Engineer: The target is a copper-binding protein from Rhodobacterales: MTISTRRQFLQLATGLLAAPALIRSAHAAGHVRLPVTIQNFAFAPADVELGAGDFVVFTNADGAPHTATANDGFFDSGRLNQGDSFEVRMTDAGEFTYFCQFHPNMTGVIRVT

The starting binder is a nanobody, numbered sequentially: QVQLQESGGGLVAAGGSLRLSCAASGNTFNIRIMGWYRQAPGKERELVASILSDGRTFYADSVKGRFTISRDNAKNTVYLAMASLKPEDTAVYYCAANAIYTDSSTGRKYQTGPYWGQGTQVTVSS

Modelled complex:
Amino acid sequence: MTISTRRQFLQLATGLLAAPALIRSAHAAGHVRLPVTIQNFAFAPADVELGAGDFVVFTNADGAPHTATANDGFFDSGRLNQGDSFEVRMTDAGEFTYFCQFHPNMTGVIRVT
Amino acid sequence: QVQLQESGGGLVAAGGSLRLSCAASGNTFNIRIMGWYRQAPGKERELVASILSDGRTFYADSVKGRFTISRDNAKNTVYLAMASLKPEDTAVYYCAANAIYTDSSTGRKYQTGPYWGQGTQVTVSS
């Protein structure tokens, strides 16, 4: 439904160019969907930065089940079996640390500006 | 979608206690997170406590040891027992809930919300 738009520096224009937008301007429509892969009992990347209104999409690539659960309770995927994914929109600015409830040493952080 | 109704706020002397309640109604089937936030005048809304459907709880440092969150899943109700209240606890307290749905076409899970209540005032006099 919602299209993903990638933003980089200060360019530009979608209807203007056929070229893929490696660059995202402040005027681009849509929000980023940042992938985080759960593999080898780790979140990859474990430390991500994004803007308010952007999404994080967790995908479990391990055979073992995992969760993505915020330490402040802001989000919780519940059990993700192999191949499952979980999407959450990060609406408030701040730093959101999180972990896997099944493997508490698996941790990550989402920084929202 | 999900509607939240807080109750239990009021005026209380410092050192006193209050118990807030929040009942969820509407499409409550998939609520996974319930919690309490508060907003004092001139400040941003801040998390006070949250509780997952499996009973795991989270507290802001400023309320640990004084506040207790609990939930009754059968009633879709979350409670905040507030003890040893201080003037700095004065705020509007908001109930919040988040739900998890699965997109039937992709199998992807996604979190909705937070859904917010209208707030209940807590005033702690010195």
């Amino acid at each position: 439904m919602t299209i993903s738009t990638r933003r980089q520096f200060l360019q530009l224009a979608t209807g203007l160019l056929a070229a893929p937008a490696l660059i995202r301007s402040a005027h681009a429509a849509g929000h980023v969907r940042l992938p985080v892969t759960i593999q080898n009992f780790a979140f990859a990347p474990a430390d991500v930065e994004l803007g308010a209104g952007d999404f994080v999409v967790f995908t479990n690539a391990d055979g073992a089940p995992h969760t993505a659960t915020a330490n402040d309770g802001f989000f919780d995927s519940g059990r993700l079996n192999q191949g499952d994914s979980f999407e959450v929109r990060m609406t408030d600015a701040g730093e959101f640390t999180y972990f896997c409830q099944f493997h508490p040493n698996m941790t990550g952080v989402i920084r929202v500006t | 979608q999900v509607q939240l109704q807080e109750s239990g706020g009021g005026l209380v002397a410092a050192g006193g206690s209050l118990r807030l309640s929040c009942a969820a109604s509407g499409n409550t089937f998939n609520i996974r997170i319930m919690g309490w936030y508060r907003q004092a005048p001139g400040k941003e809304r801040e998390l006070v406590a949250s509780i997952l459907s499996d009973g795991r709880t989270f507290y802001a440092d400023s309320v640990k040891g004084r506040f207790t969150i609990s939930r009754d899943n059968a009633k879709n109700t979350v409670y905040l027992a507030m003890a040893s209240l201080k003037p700095e606890d004065t705020a509007v307290y908001y109930c919040a809930a988040n739900a998890i749905y699965t997109d039937s076409s992709t199998g992807r899970k996604y979190q909705t919300g937070p859904y917010w209540g209208q707030g209940t005032q807590v005033t702690v006099s010195s």

Analyst: All structures and binding effects here are computed and would need experimental confirmation.

Engineer: Round one puts glutamate in place of Lys109 in CDR3. The lysine hydrogen-bonds to the target backbone at Arg79, Ser85 and Glu87 and touches Phe86. Does this weaken the interaction?

Analyst: Yes, the predicted interaction is much weaker, and no reliable binding arrangement emerges. A carboxylate probably suits the target's backbone oxygens poorly. The starting design remains the parent, which each round builds on.

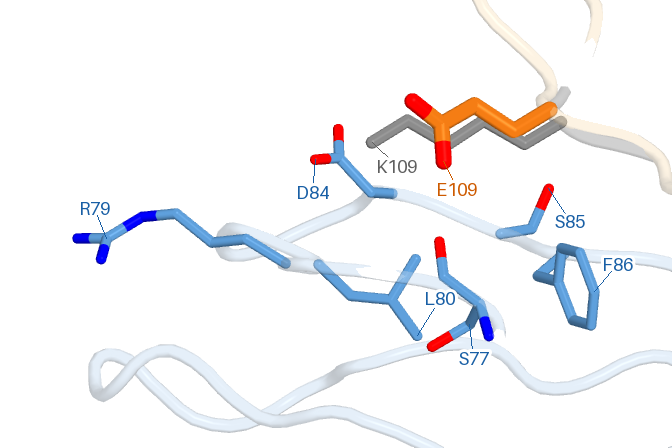
Glutamate (orange, new) in place of Lys109 (gray, old), with target Arg79, Ser85 and Phe86 (blue). Dashes in these pictures mark polar contacts in a single prediction; the text goes by what most predictions agree on, which may be fewer bonds.

Engineer: Take valine in place of CDR2's Leu52, which touches target Asp76, and phenylalanine in place of CDR3's Tyr110, which touches target Glu87. Would they compromise the hold?

Analyst: Yes, the modelled hold loosens. Phe110 keeps its contact, while Val52 only grazes the target. Shorter reach may matter, but so may the missing hydroxyl.

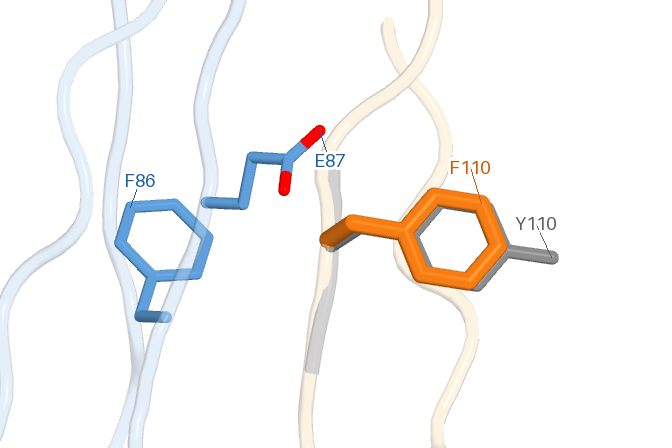
Phenylalanine in place of Tyr110, with target Phe86 and Glu87.

Engineer: CDR2's Phe58 rests against target Asn71, Asp72 and Gly73. Can a variant with leucine in its place out-bind the parent?

Analyst: No, it is predicted to fall far short. The binder shifts, Leu58 meets target Gln101 and Phe102, and binder Arg32 loses its salt bridge. The flat ring may help seat the binder against that loop.

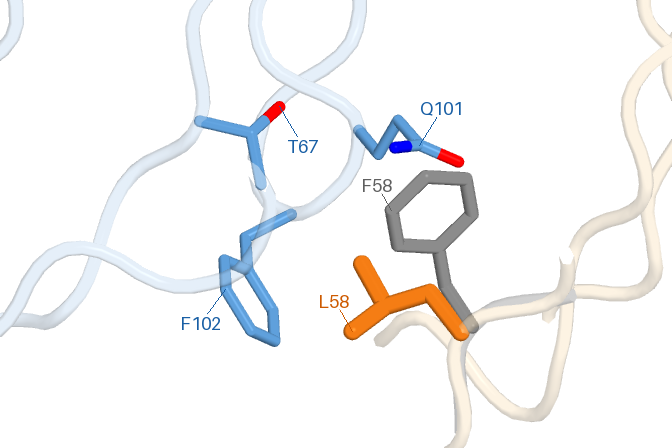
Leucine in place of Phe58, with the old binder overlaid on the new pose, near target Gln101 and Phe102.

Engineer: At those same CDR2 contacts, does phenylalanine in place of Leu52, with aspartate in place of Phe58, weaken the interaction?

Analyst: Yes, greatly, in the prediction, which finds no dependable placement. Aspartate might be repelled by target Asp72, though bulk at binder position 52 could contribute.

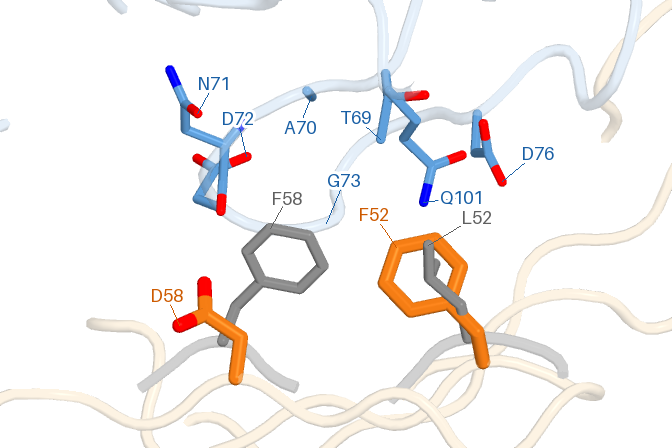
Phenylalanine and aspartate in place of Leu52 and Phe58, with target Asn71, Asp72 and Asp76.

Engineer: CDR3's Asn98 only brushes target Phe74. Would arginine in its place compromise the hold?

Analyst: Unlikely; the hold is predicted to tighten, and this becomes the parent. Arg98 lies against target Phe74, probably thanks to its longer reach, and binder Asp54 gains a hydrogen bond to target Gln101.

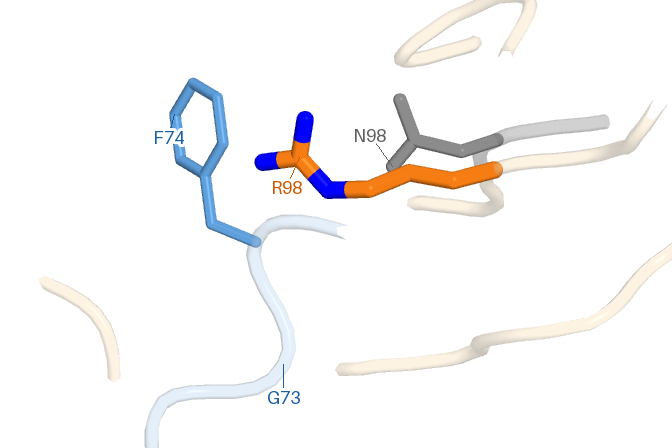
Arginine in place of Asn98, with target Gly73 and Phe74.

Engineer: Next is threonine in place of CDR2's Ser50, which hydrogen-bonds to target Asp72's backbone, plus isoleucine in place of Tyr110, against target Glu87. Can this out-bind the parent?

Analyst: Yes, it is predicted to, and both substitutions carry forward. Thr50 keeps the bond, Ile110 hardly reaches the target, and Arg98 gains a hydrogen bond to target Phe74's backbone. Both new residues are beta-branched and may steady the binder's backbone, but neither can be credited alone.

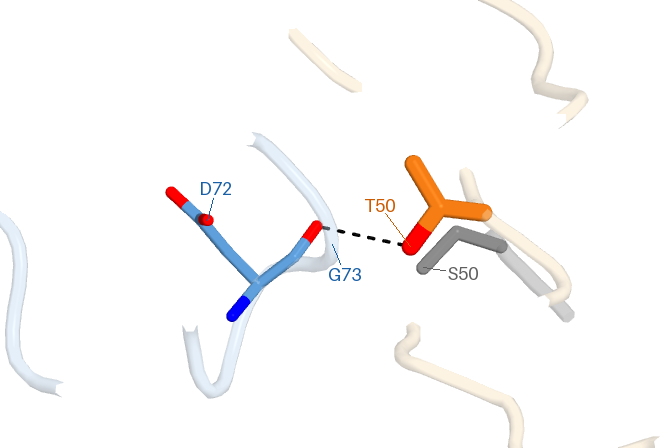
Threonine in place of Ser50, with target Asp72 and Gly73.

Engineer: Thr50 and Lys109 both bond to the target backbone. Does putting serine and histidine in their respective places weaken the interaction?

Analyst: Yes, the computed interaction weakens. Ser50 keeps its bond. His109 still pairs with target Ser85 and Glu87 but loses the bond to Arg79, perhaps for lack of reach. The return to serine may also cost something.

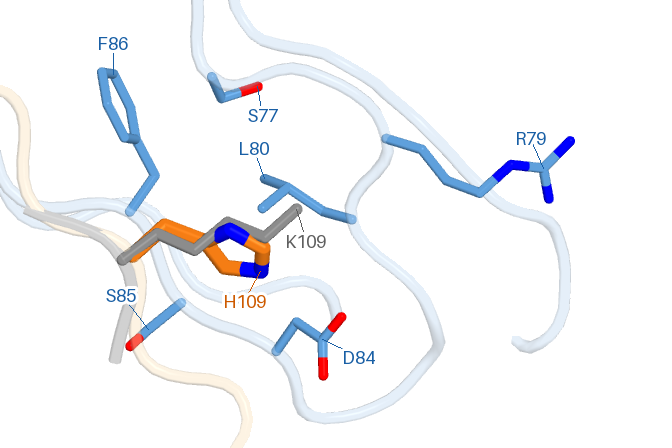
Histidine in place of Lys109, with target Arg79, Leu80 and Phe86.

Engineer: CDR1's Arg32 forms a salt bridge with target Asp76. Would tyrosine in its place compromise the hold?

Analyst: Yes, severely, by prediction. Tyr32 bonds to that aspartate's backbone instead, the binder moves, and its Ile33 loses contact with target Gly73 and Asp76. The rigid ring may be hard to accommodate.

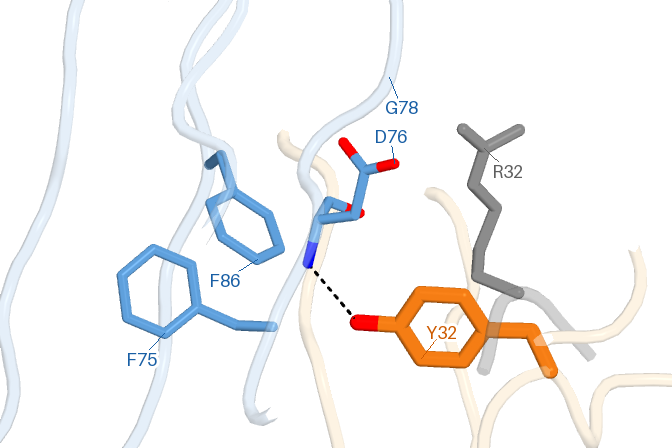
Tyrosine in place of Arg32, with target Phe75 and Asp76.

Engineer: Ile33 in CDR1 touches target Gly73, Phe75 and Asp76, sharing the last with binder Leu52. Can a variant with glycine in place of Ile33 and tryptophan in place of Leu52 out-bind the parent?

Analyst: No, its modelled binding falls far short. Gly33 makes no lasting contact, Trp52 lies against target Phe75 and Asp76, and the displaced binder loses Arg32's salt bridge and Thr50's hydrogen bond. A gap beside new bulk plausibly spoils the fit.

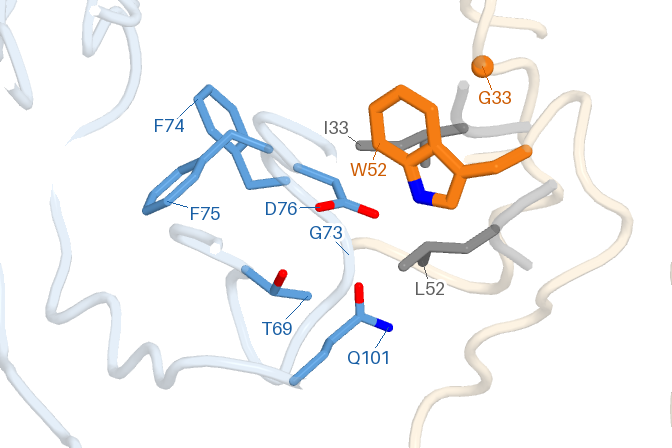
Glycine and tryptophan in place of Ile33 and Leu52, with target Gly73, Phe75 and Asp76.

Engineer: Does histidine alone in place of Ile33, against that same loop, weaken the interaction?

Analyst: Yes, the predicted loss is large. His33 keeps the same neighbours and adds a hydrogen bond to target Gly73's backbone, so its contacts don't explain the result. Burying a polar ring may be costly.

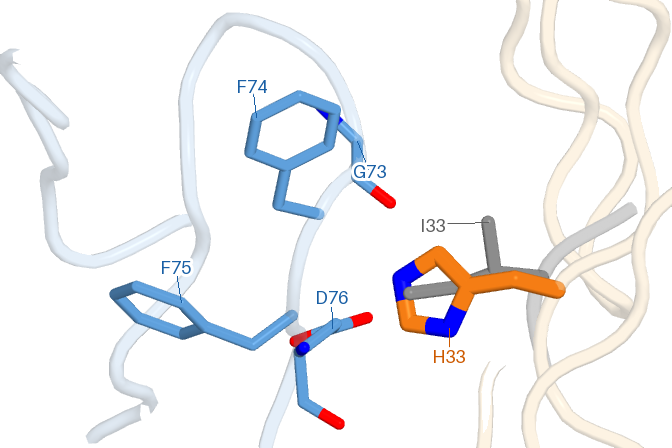
Histidine in place of Ile33, with target Gly73, Phe75 and Asp76.

Engineer: Would phenylalanine in place of Ile33 compromise the hold, alongside tyrosine in place of Phe58, which now touches target Asn71 and Asp72?

Analyst: Yes, a much looser hold is expected. Both rings keep the old contacts, but the binder shifts and Arg98 loses its hydrogen bond. Crowding from either substitution could be responsible.

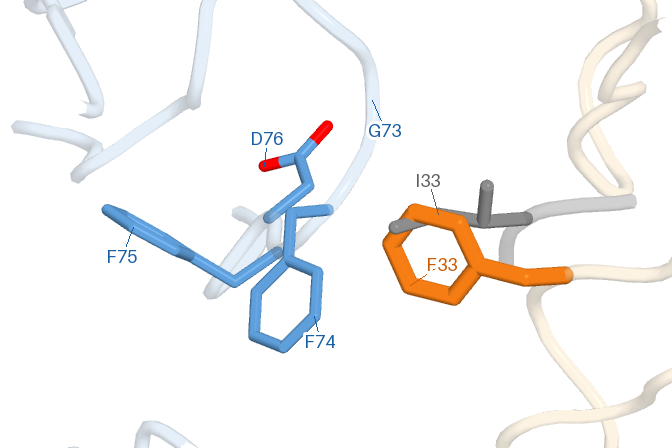
Phenylalanine in place of Ile33, with target Gly73, Phe75 and Asp76.

Engineer: Take asparagine in place of Arg32 and valine in place of Ile33, both currently touching target Asp76. Can this variant out-bind the parent?

Analyst: No, it falls short in the prediction. Asn32 trades the salt bridge for a hydrogen bond to the target backbone, and Val33 merely skims target Gly73. Shortening both neighbours probably leaves too little contact.

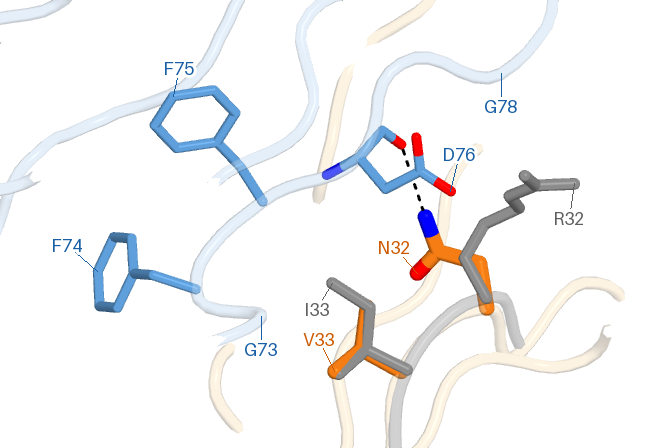
Asparagine and valine in place of Arg32 and Ile33, with target Gly73 and Asp76.

Engineer: Does valine in place of Ile33 weaken the interaction when paired with tyrosine in place of Ile110, which scarcely meets target Glu87?

Analyst: No, the predicted interaction is essentially unaffected, and the parent stays. Val33 touches only target Gly73, Tyr110 regains its contact, and Lys109 loses its bond to target Arg79. Valine may be tolerated, or the effects may cancel.

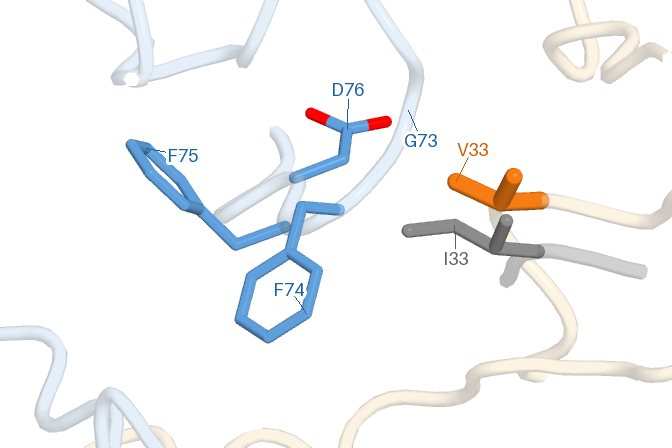
Valine in place of Ile33, with target Gly73 and Phe75.

Engineer: Would arginine in place of Leu52, against target Asp76, and glycine in place of Phe58, against target Asn71 and Asp72, compromise the hold?

Analyst: Yes, the computed hold suffers. Arg52 forms a salt bridge with target Asp76, but Gly58 has no stable contact and Thr50 loses its bond. Losing the ring may outweigh the new charge pair.

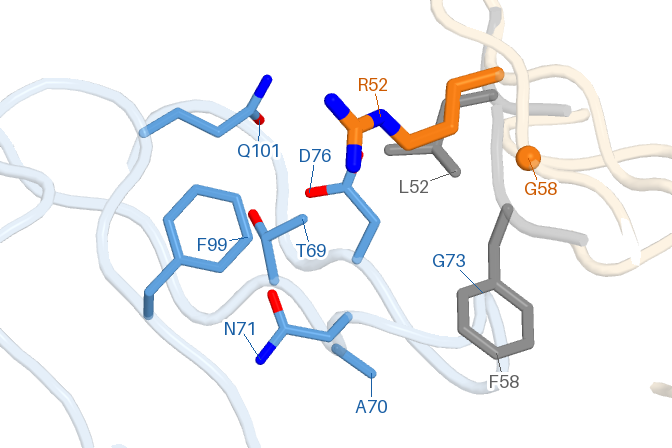
Arginine and glycine in place of Leu52 and Phe58, with target Thr69, Asn71 and Asp76.

Engineer: With only asparagine in place of the salt-bridging Arg32, can the variant out-bind the parent?

Analyst: No, it is a predicted tie, so the parent stays. Asn32 bonds to target Asp76's backbone, while binder Ile100 and Lys109 pick up target Ser77. The salt bridge seems replaceable, at least with Ile33 intact, suggesting that tyrosine's problem is its bulk.

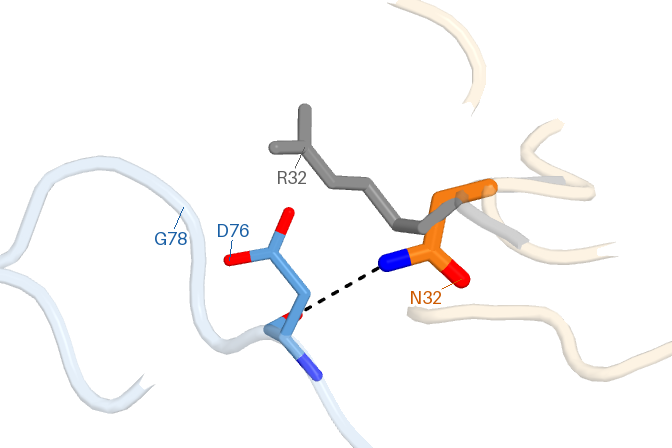
Asparagine in place of Arg32, with target Asp76 and Gly78.

Engineer: Consider glutamate in place of Phe58, beside target Asn71 and Asp72, and arginine in place of CDR3's Ile100, against target Phe86. Do they weaken the interaction?

Analyst: Yes, the modelled interaction is far weaker. The binder sits differently, with salt bridges from Glu58 to target Arg79 and from Arg100 to target Asp72. These apparently cannot replace the nonpolar contacts, though the substitutions' effects can't be separated.

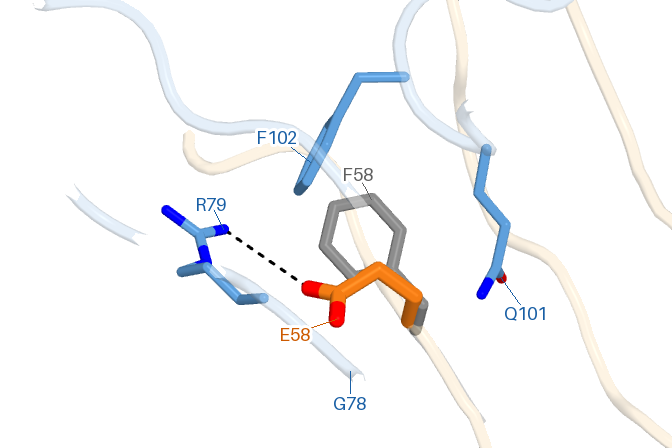
Glutamate in place of Phe58, with the old binder overlaid on the new pose, near target Arg79 and Phe102.

Engineer: Which design comes out best?

Analyst: The one with threonine in place of Ser50, arginine in place of Asn98 and isoleucine in place of Tyr110. Its interface is confidently modelled, and it is predicted to bind far better than the start: QVQLQESGGGLVAAGGSLRLSCAASGNTFNIRIMGWYRQAPGKERELVATILSDGRTFYADSVKGRFTISRDNAKNTVYLAMASLKPEDTAVYYCAARAIYTDSSTGRKIQTGPYWGQGTQVTVSS

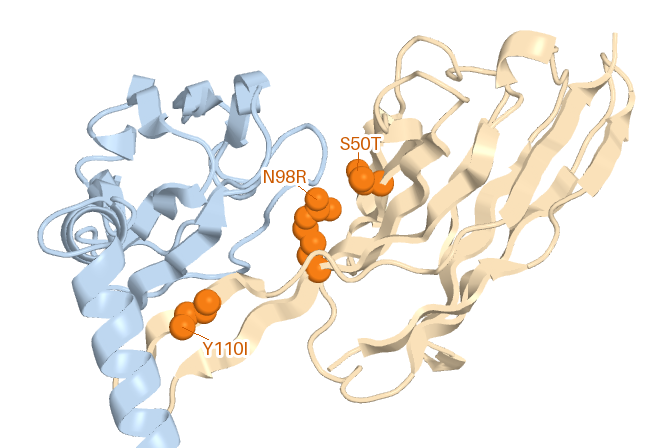
The final complex, with the target pale blue, the binder pale orange and the substituted side chains as orange spheres.

Engineer: What does this target want from a binder?

Analyst: The predictions favor a close fit to the target's Asn71 to Asp76 loop. On the binder, that means phenylalanine at 58, a branched aliphatic residue at 33, leucine at 52, a small hydroxyl side chain at 50 and arginine at 98. Position 32 accepts arginine or asparagine.

They also favor CDR3 pairing with the target's Ser85 to Val88 strand through the backbones of binder Lys109 and Gln111, with Arg108 bridging to target Glu87 and Ile100 covering target Phe86. Binder position 110 appears more forgiving.

They disfavor rings at binder positions 32 and 33, shortening both together, an acid at 109, and replacing Phe58, although several of these lessons rest on paired substitutions. An added hydrogen bond or salt bridge does not by itself promise tighter predicted binding.